Biochemist: The target is an S16 family serine protease from Gammaproteobacteria: MLDKRPLAALIANCSTLLGKPMQESMVVLGSMTLGGVLHPVQDLAGSMQVALEAGATKILIPMASATDIPTVPAETFTKFQVSFYSDPVDAVYKALGVS

The starting design is a 71-residue minibinder: SLYEFFSAFMGDKSVSFEAKELVAEYYNRVVHGNLTEKERKESIKKLRKIQEEIGFTSESFKMLVDFLESQ

Structure prediction before any mutation:
């Protein structure tokens, strides 16, 4: 199966290998190329709003998107427990709640 | 509000990646943790120490610390 979302696939594979599920009500934003290069969220405010409507209460975003935080309505942003990641391994650890 | 100060700090392009990561950790603890008065004071001390050690003088960071102290 061709996986169009390498970061999501990485997290899912690590979840299986480690036997640890992704944290409940968590959404992971951002994307990764097949070469492991992280991209910031294209529409942070819109993506967070969609996640909120889907029932998420925890959100994991790339640190490169931090400069876009002022564009997010306070009403939306403050509904989340927000965490940040700076590389793919960091994203896996935080998505799975592994210290 | 705390969010306004946090938002301004995170939007400041002159702030290093490492400083943003540390401040985000403490912001989450304040917003989503059950902090005692002692724990809040300790978090403020750590934020000030980070500012001193890395030489960061952002007005947004100062306002964040001042807001936490006024709680």
């Amino acid at each position: 199966m061709l996986d169009k979302r390498p970061l999501a696939a990485l997290i899912a594979n690590c979840s299986t290998l480690l036997g640890k599920p992704m944290q409940e009500s968590m959404v992971v934003l951002g994307s990764m190329t097949l070469g492991g290069v992280l991209h910031p969220v294209q529409d942070l405010a819109g993506s967070m709003q969609v996640a909120l409507e889907a029932g998420a209460t925890k959100i994991l975003i790339p640190m490169a998107s931090a400069t876009d935080i002022p564009t997010v309505p306070a009403e939306t942003f403050t509904k989340f427990q927000v965490s940040f990641y700076s590389d793919p391994v960091d994203a896996v650890y935080k998505a799975l709640g592994v210290s | 509000s705390l969010y306004e100060f946090f938002s301004a700090f995170m939007g400041d392009k002159s702030v290093s990646f490492e400083a943003k990561e540390l401040v985000a950790e403490y912001y989450n603890r304040v917003v989503h943790g059950n902090l005692t008065e002692k724990e809040r004071k300790e978090s403020i001390k750590k934020l000030r120490k980070i500012q001193e050690e890395i030489g960061f003088t952002s007005e947004s960071f100062k306002m964040l610390v001042d807001f936490l102290e006024s709680q």

How does it sit?

Structural biologist: All structures and binding effects here are predictions, not experimental findings. On the binder's first helix, Tyr3, Phe6 and Met10 cover a hydrophobic patch including target Ile69, Phe77 and Phe84. On its second, Glu21 forms a salt bridge with target Lys94, while Asn28 and His32 hydrogen-bond to the target's backbone.

Biochemist: Take A24L and V31S, in the second helix. Ala24 rests on target Phe84, and Val31 has no stable contact. What do they do to the strength of the complex?

Structural biologist: They strengthen it in the prediction, making this the current lead. Leu24 reaches target Met63 as well as Phe84, Ser31 grazes target Gln81, and the binder shifts. Leucine probably fills hydrophobic space better, though neither substitution is isolated.

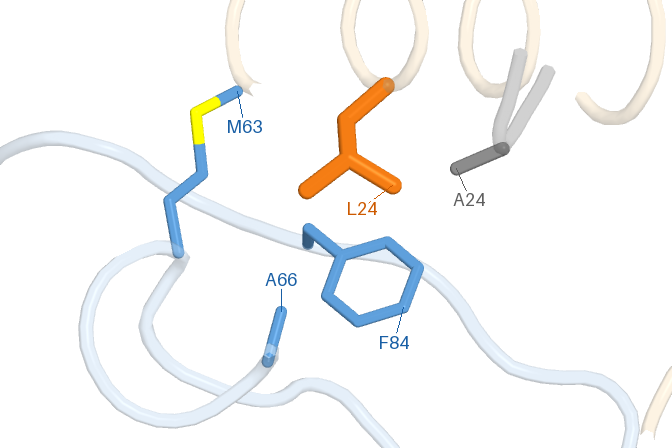
A24L near target Met63, Ala66 and Phe84, with the old side chain gray, the new one orange and target residues blue. In every panel, a dashed line is a polar contact in that particular model; the text follows the consensus of the predictions, so the two can differ.

Biochemist: Second-helix Lys20 brushes target Thr67, and loop residue Asn34 brushes target Ser99. Verdict on K20S with N34Q?

Structural biologist: Predicted to be detrimental, so both are dropped. The binder moves, Ser20 skims target Met63 and Phe84, and Gln34 makes no lasting contact. Binder Phe6 loses target Ile69 and Phe84, which may outweigh packing gained elsewhere.

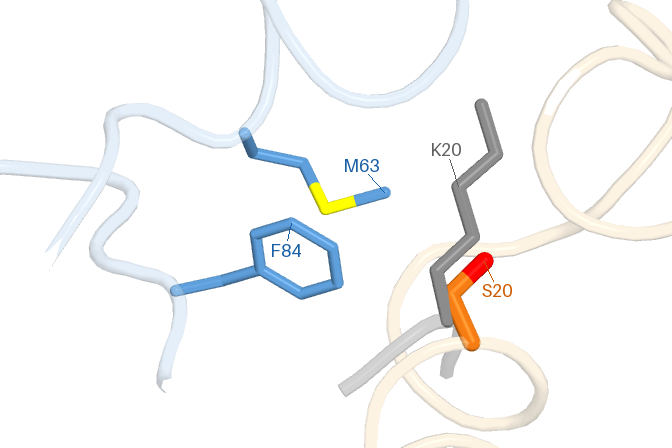
K20S near target Met63 and Phe84, with the old binder laid onto the new pose.

Biochemist: Second-helix Phe17 lies against target Ala64, and Lys20 is near target Thr67. Can you tell me how binding shifts, if at all, with F17D and K20F?

Structural biologist: Predicted binding shifts downward, and the current lead stays. No reliable placement emerges, so contacts cannot show which substitution is responsible.

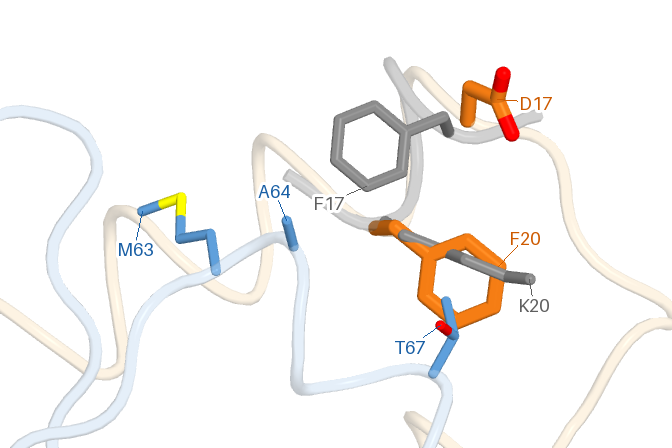
F17D and K20F laid onto the earlier pose, near target Met63, Ala64 and Thr67.

Biochemist: In the first helix, Phe6 touches target Ile69, Phe77 and Phe84, and Met10 touches target Ala66. Does the design with F6L and M10W retain less affinity than the current lead?

Structural biologist: Yes, it is expected to retain far less, and its position is uncertain. Leucine may underfill the patch, or tryptophan may crowd a space that suits flexible methionine.

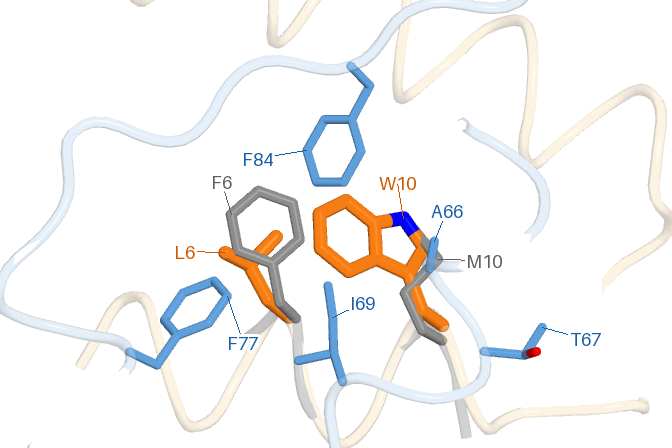
M10W and F6L with target Ala66, Thr67, Ile69, Phe77 and Phe84.

Biochemist: Tyr3 contacts target Ile69, Ala74 and Phe77 and hydrogen-bonds to the backbone of target Pro70 and Val72. One turn along, Ser7 grazes target Ile69 and Pro70. Is binding impaired by Y3V with S7D?

Structural biologist: Yes, severely in the model, with no dependable pose. Valine lacks tyrosine's ring and hydroxyl, and aspartate brings charge beside a nonpolar surface. Either could hurt.

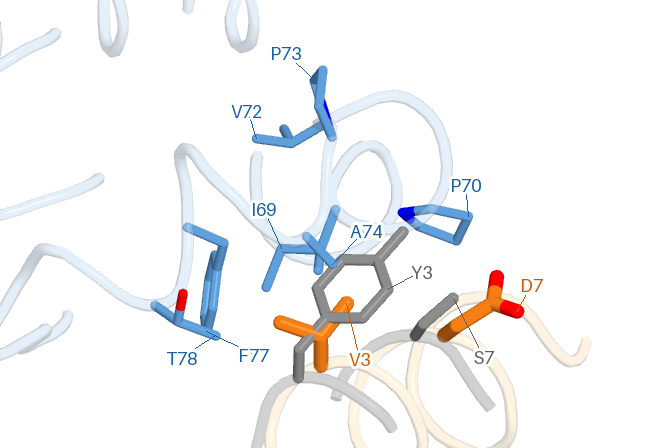
Y3V and S7D laid onto the earlier pose, near target Ile69, Pro70, Val72 and Phe77.

Biochemist: Phe6 sits against target Ile69, Phe77 and Phe84, while Ser31 just reaches target Gln81. What do F6Y and S31Y do to the complex?

Structural biologist: They are predicted to weaken it greatly, leaving the arrangement unresolved. Burying a hydroxyl at binder position 6 could be costly, though Tyr31's bulk may also matter.

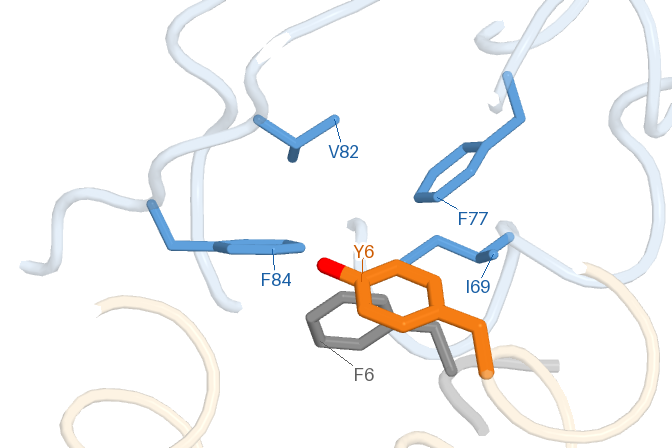
F6Y with target Ile69, Phe77, Val82 and Phe84.

Biochemist: First-helix Ser7 and Gly11 both lightly touch target Pro70, and Ser7 also skims target Ile69. Verdict on S7F with G11Y?

Structural biologist: Strongly detrimental, as computed. The binder has no convincing placement, perhaps because this face of the helix lies too close to the target for two added rings.

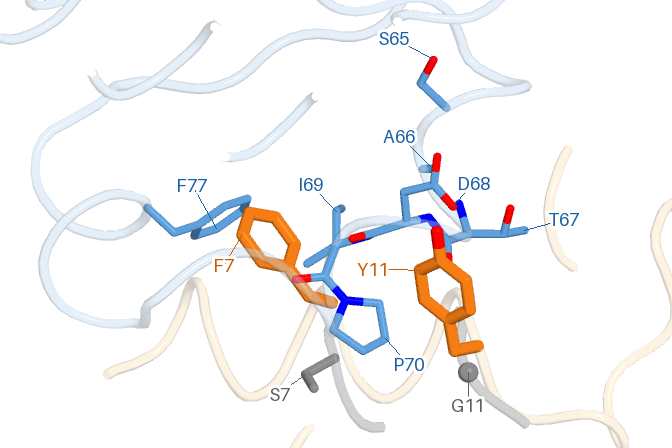
S7F and G11Y laid onto the earlier pose, near target Ala66, Thr67, Ile69 and Pro70.

Biochemist: How does binding shift when F6Y comes with F17I? Phe6 meets target Ile69, Phe77 and Phe84, and Phe17 meets target Ala64.

Structural biologist: It shifts sharply downward in the prediction, without a trustworthy pose. Both designs containing F6Y fare badly, which casts suspicion on the hydroxyl without isolating it.

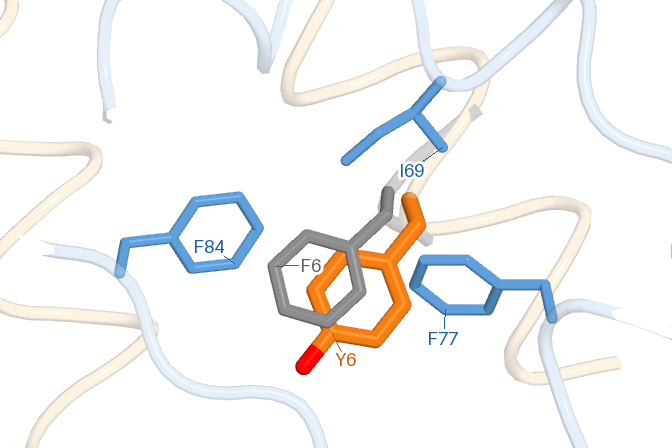
F6Y with target Ile69, Phe77 and Phe84.

Biochemist: Now F17D, E25D and I54K. Phe17 rests on target Ala64, second-helix Glu25 brushes target Met63, and third-helix Ile54 has no stable target contact. Does this design retain less affinity?

Structural biologist: No, it is predicted to hold far more and becomes the current lead. Asp17 lies against target Met63, while neither Asp25 nor Lys54 steadily engages the target. The pose shifts: binder Met10 gains target Ile69 and Phe84 as Phe6 loses them, and Leu24 leaves target Met63. These contacts don't readily explain the gain. Since Asp17 is tolerated here, K20F may have been the trouble earlier.

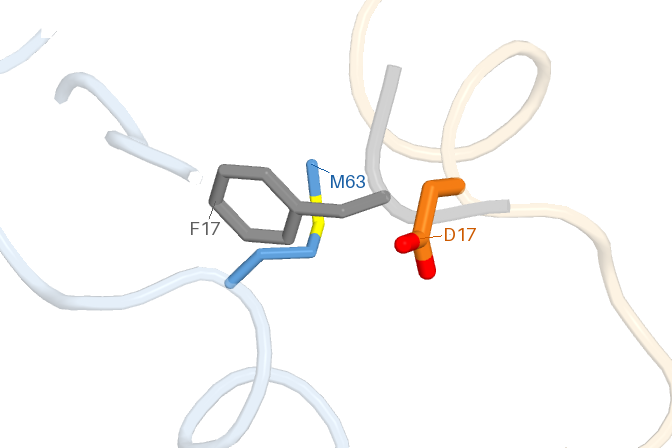
F17D beside target Met63, with the old binder laid onto the new pose.

Biochemist: Met10 now covers target Ala66, Ile69 and Phe84. Glu21 touches target Met63 and pairs with target Lys94. Is binding impaired by M10W with E21N?

Structural biologist: Yes, modelled binding is badly impaired, with no clear docking position. Neutral asparagine cannot keep the salt bridge, and tryptophan may again be too bulky.

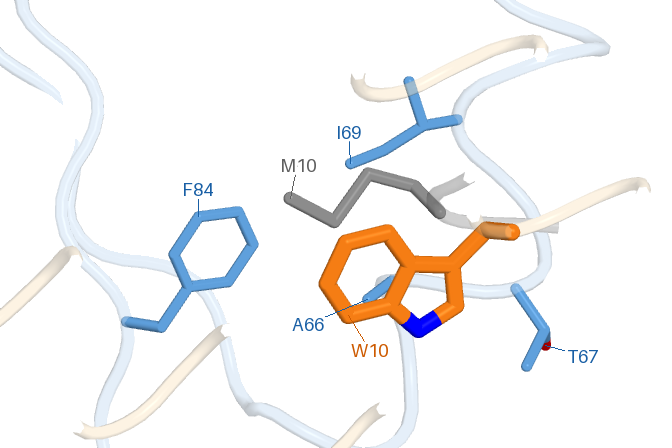
M10W with target Ala66, Thr67, Ile69 and Phe84.

Biochemist: Second-helix Tyr27 leans on target Phe77, while Leu68, in the binder's fourth helix, has no lasting target contact. What do Y27H and L68M do to the complex?

Structural biologist: They are predicted to strengthen it greatly, and both join the current lead. His27 keeps the contact with target Phe77, and binder Met68 stays off the interface. Tyr3 gains target Pro73, Phe6 regains target Ile69, and Leu24 reaches target Phe77. The smaller ring may let the helices settle closer, though L68M could contribute indirectly.

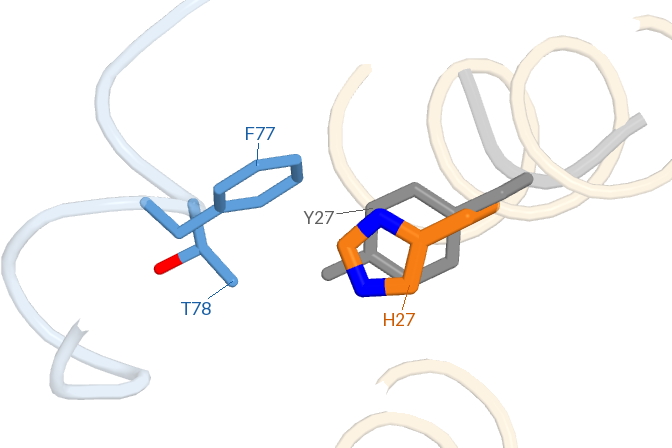
Y27H with target Phe77 and Thr78.

Biochemist: Tyr3 now hydrogen-bonds to the backbone of target Ile69 and Val72 and touches target Pro73, Ala74 and Phe77. Phe6 contacts target Ile69 and Phe77. Verdict on Y3M with F6I?

Structural biologist: Highly detrimental in the prediction. Met3 touches target Ala74, Phe77 and Thr78 but loses the hydrogen bonds, and Ile6 has no steady contact. Binder Ser7, Met10 and Lys20 also lose packing. Hydrophobicity alone seems unable to replace these rings.

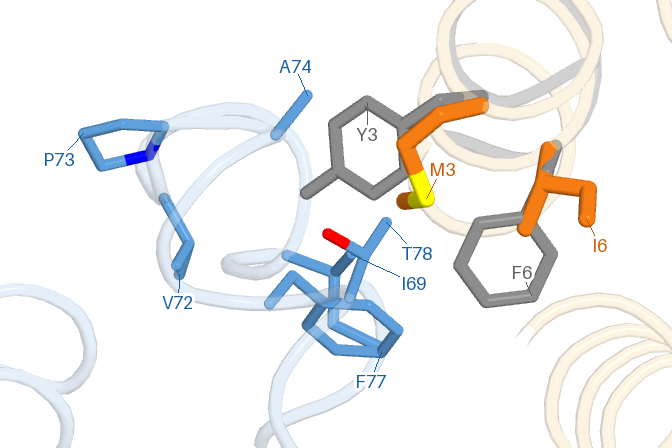
Y3M and F6I with target Ile69, Val72, Pro73, Ala74, Phe77 and Thr78.

Biochemist: Ser7 nestles against target Pro70, and Lys20 against target Met63. Can you tell me how binding shifts with S7I and K20W?

Structural biologist: Computed binding shifts far downward, with no credible pose. Crowding is plausible at either site, although the earlier design containing K20S suggests that smaller is not automatically better.

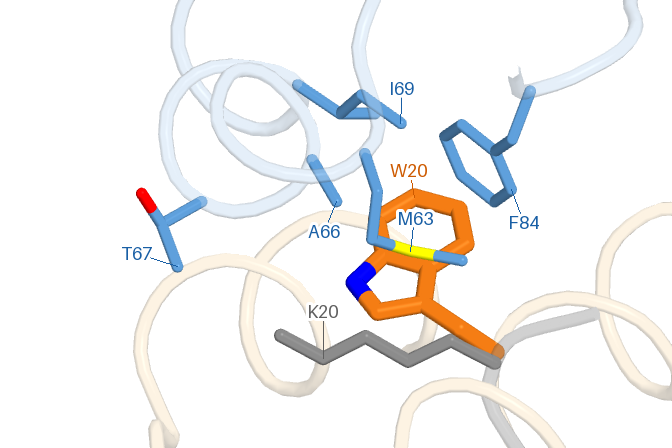
K20W laid onto the earlier pose, near target Met63, Ala66, Thr67, Ile69 and Phe84.

Biochemist: His27 touches target Phe77. His32 hydrogen-bonds to the backbone of target Thr78 and Phe80 and lies against target Lys79 and Phe80. Does the design with H27N and H32I retain less affinity than the current lead?

Structural biologist: Yes, it is expected to retain less. Neither new residue holds a contact, and binder Tyr3 loses its backbone hydrogen bonds. The histidines may together help seat the whole binder.

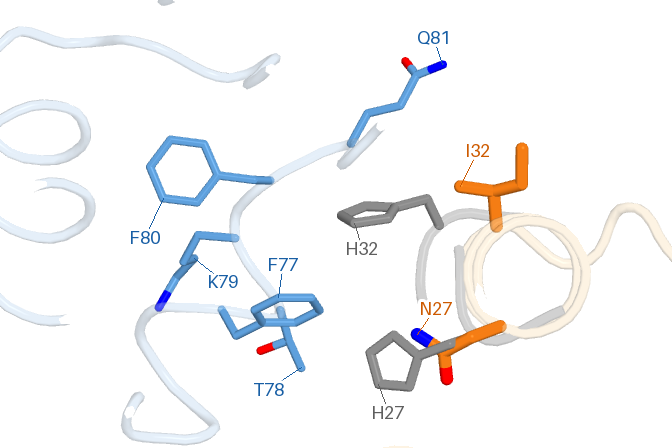
H32I and H27N with target Phe77, Thr78, Lys79, Phe80 and Gln81.

Biochemist: Asp17 and Glu21 both touch target Met63, and Glu21 also meets target Phe84 and pairs with target Lys94. Is binding impaired by D17V with E21I?

Structural biologist: Yes, heavily in the model, and the placement is uncertain. Losing the salt bridge is a likely cause, though two beta-branched residues could also destabilize the helix.

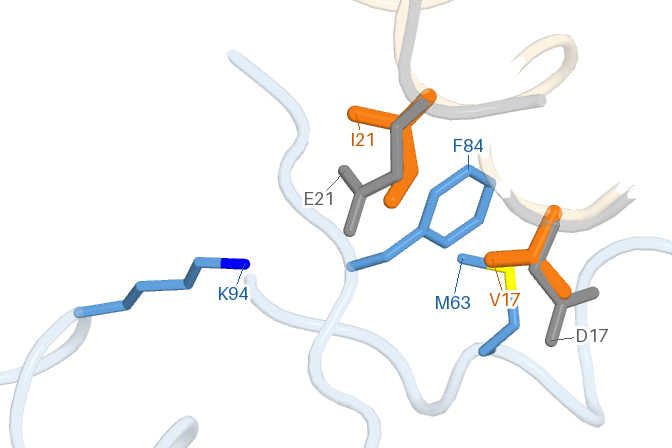
E21I and D17V laid onto the earlier pose, near target Met63, Phe84 and Lys94.

Biochemist: Tyr3 holds the target's backbone at Ile69 and Val72, and Ser7 rests on target Pro70. What do Y3K and S7F do to the complex?

Structural biologist: They are predicted to weaken it greatly, with no reliable pose. Lysine probably cannot reproduce tyrosine's ring packing, and phenylalanine may collide with the target near Pro70.

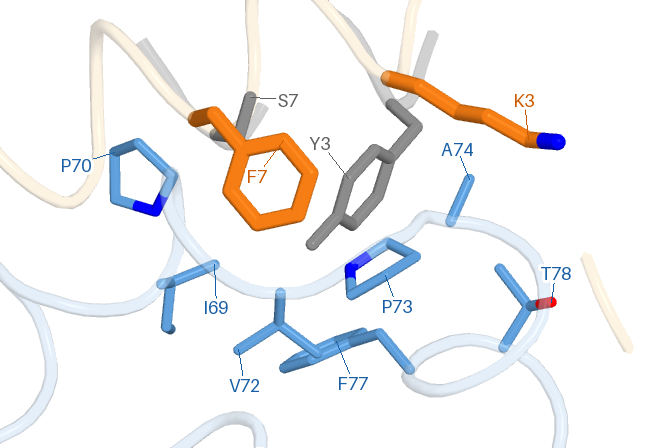
Y3K and S7F laid onto the earlier pose, near target Ile69, Pro70, Val72 and Phe77.

Biochemist: Which design comes out best overall?

Structural biologist: The one carrying F17D, A24L, E25D, Y27H, V31S, I54K and L68M. It is predicted to bind far better than the start, with a confidently modelled interface: SLYEFFSAFMGDKSVSDEAKELVLDYHNRVSHGNLTEKERKESIKKLRKIQEEKGFTSESFKMLVDFMESQ

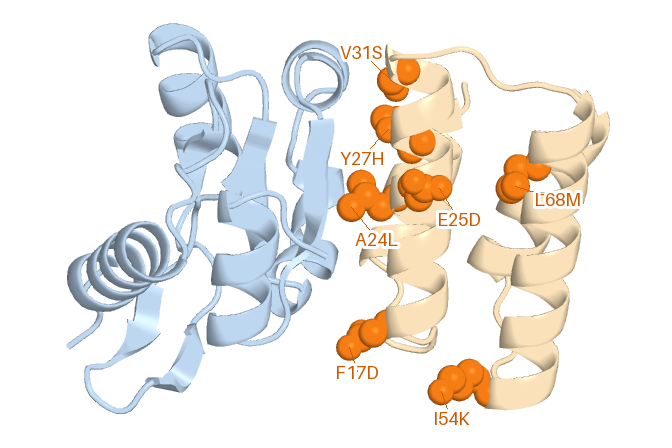
The final complex, with the target pale blue, the binder pale orange and side chains that differ from the start as orange spheres.

Biochemist: So what does this target want from a binder?

Structural biologist: The predictions favor closely fitted hydrophobic packing with polar anchors around it. Binder Phe6, Met10 and Leu24 supply a nonpolar ring and medium-sized nonpolar chains over target Ile69, Phe77 and Phe84, with compact His27 alongside. Tyr3 provides both a ring and hydrogen bonds to the target's backbone, which Asn28 and His32 also engage. Acidic Glu21 pairs with target Lys94, small Ser7 fits against target Pro70, and Asp17 and Lys20 rest on target Met63.

They disfavor designs that put bulky side chains at binder positions 7, 10, 11 or 20, replace Tyr3 or Phe6, remove the acid at 21, or lose both interface histidines. Because the substitutions come in groups, each single-position preference remains an inference.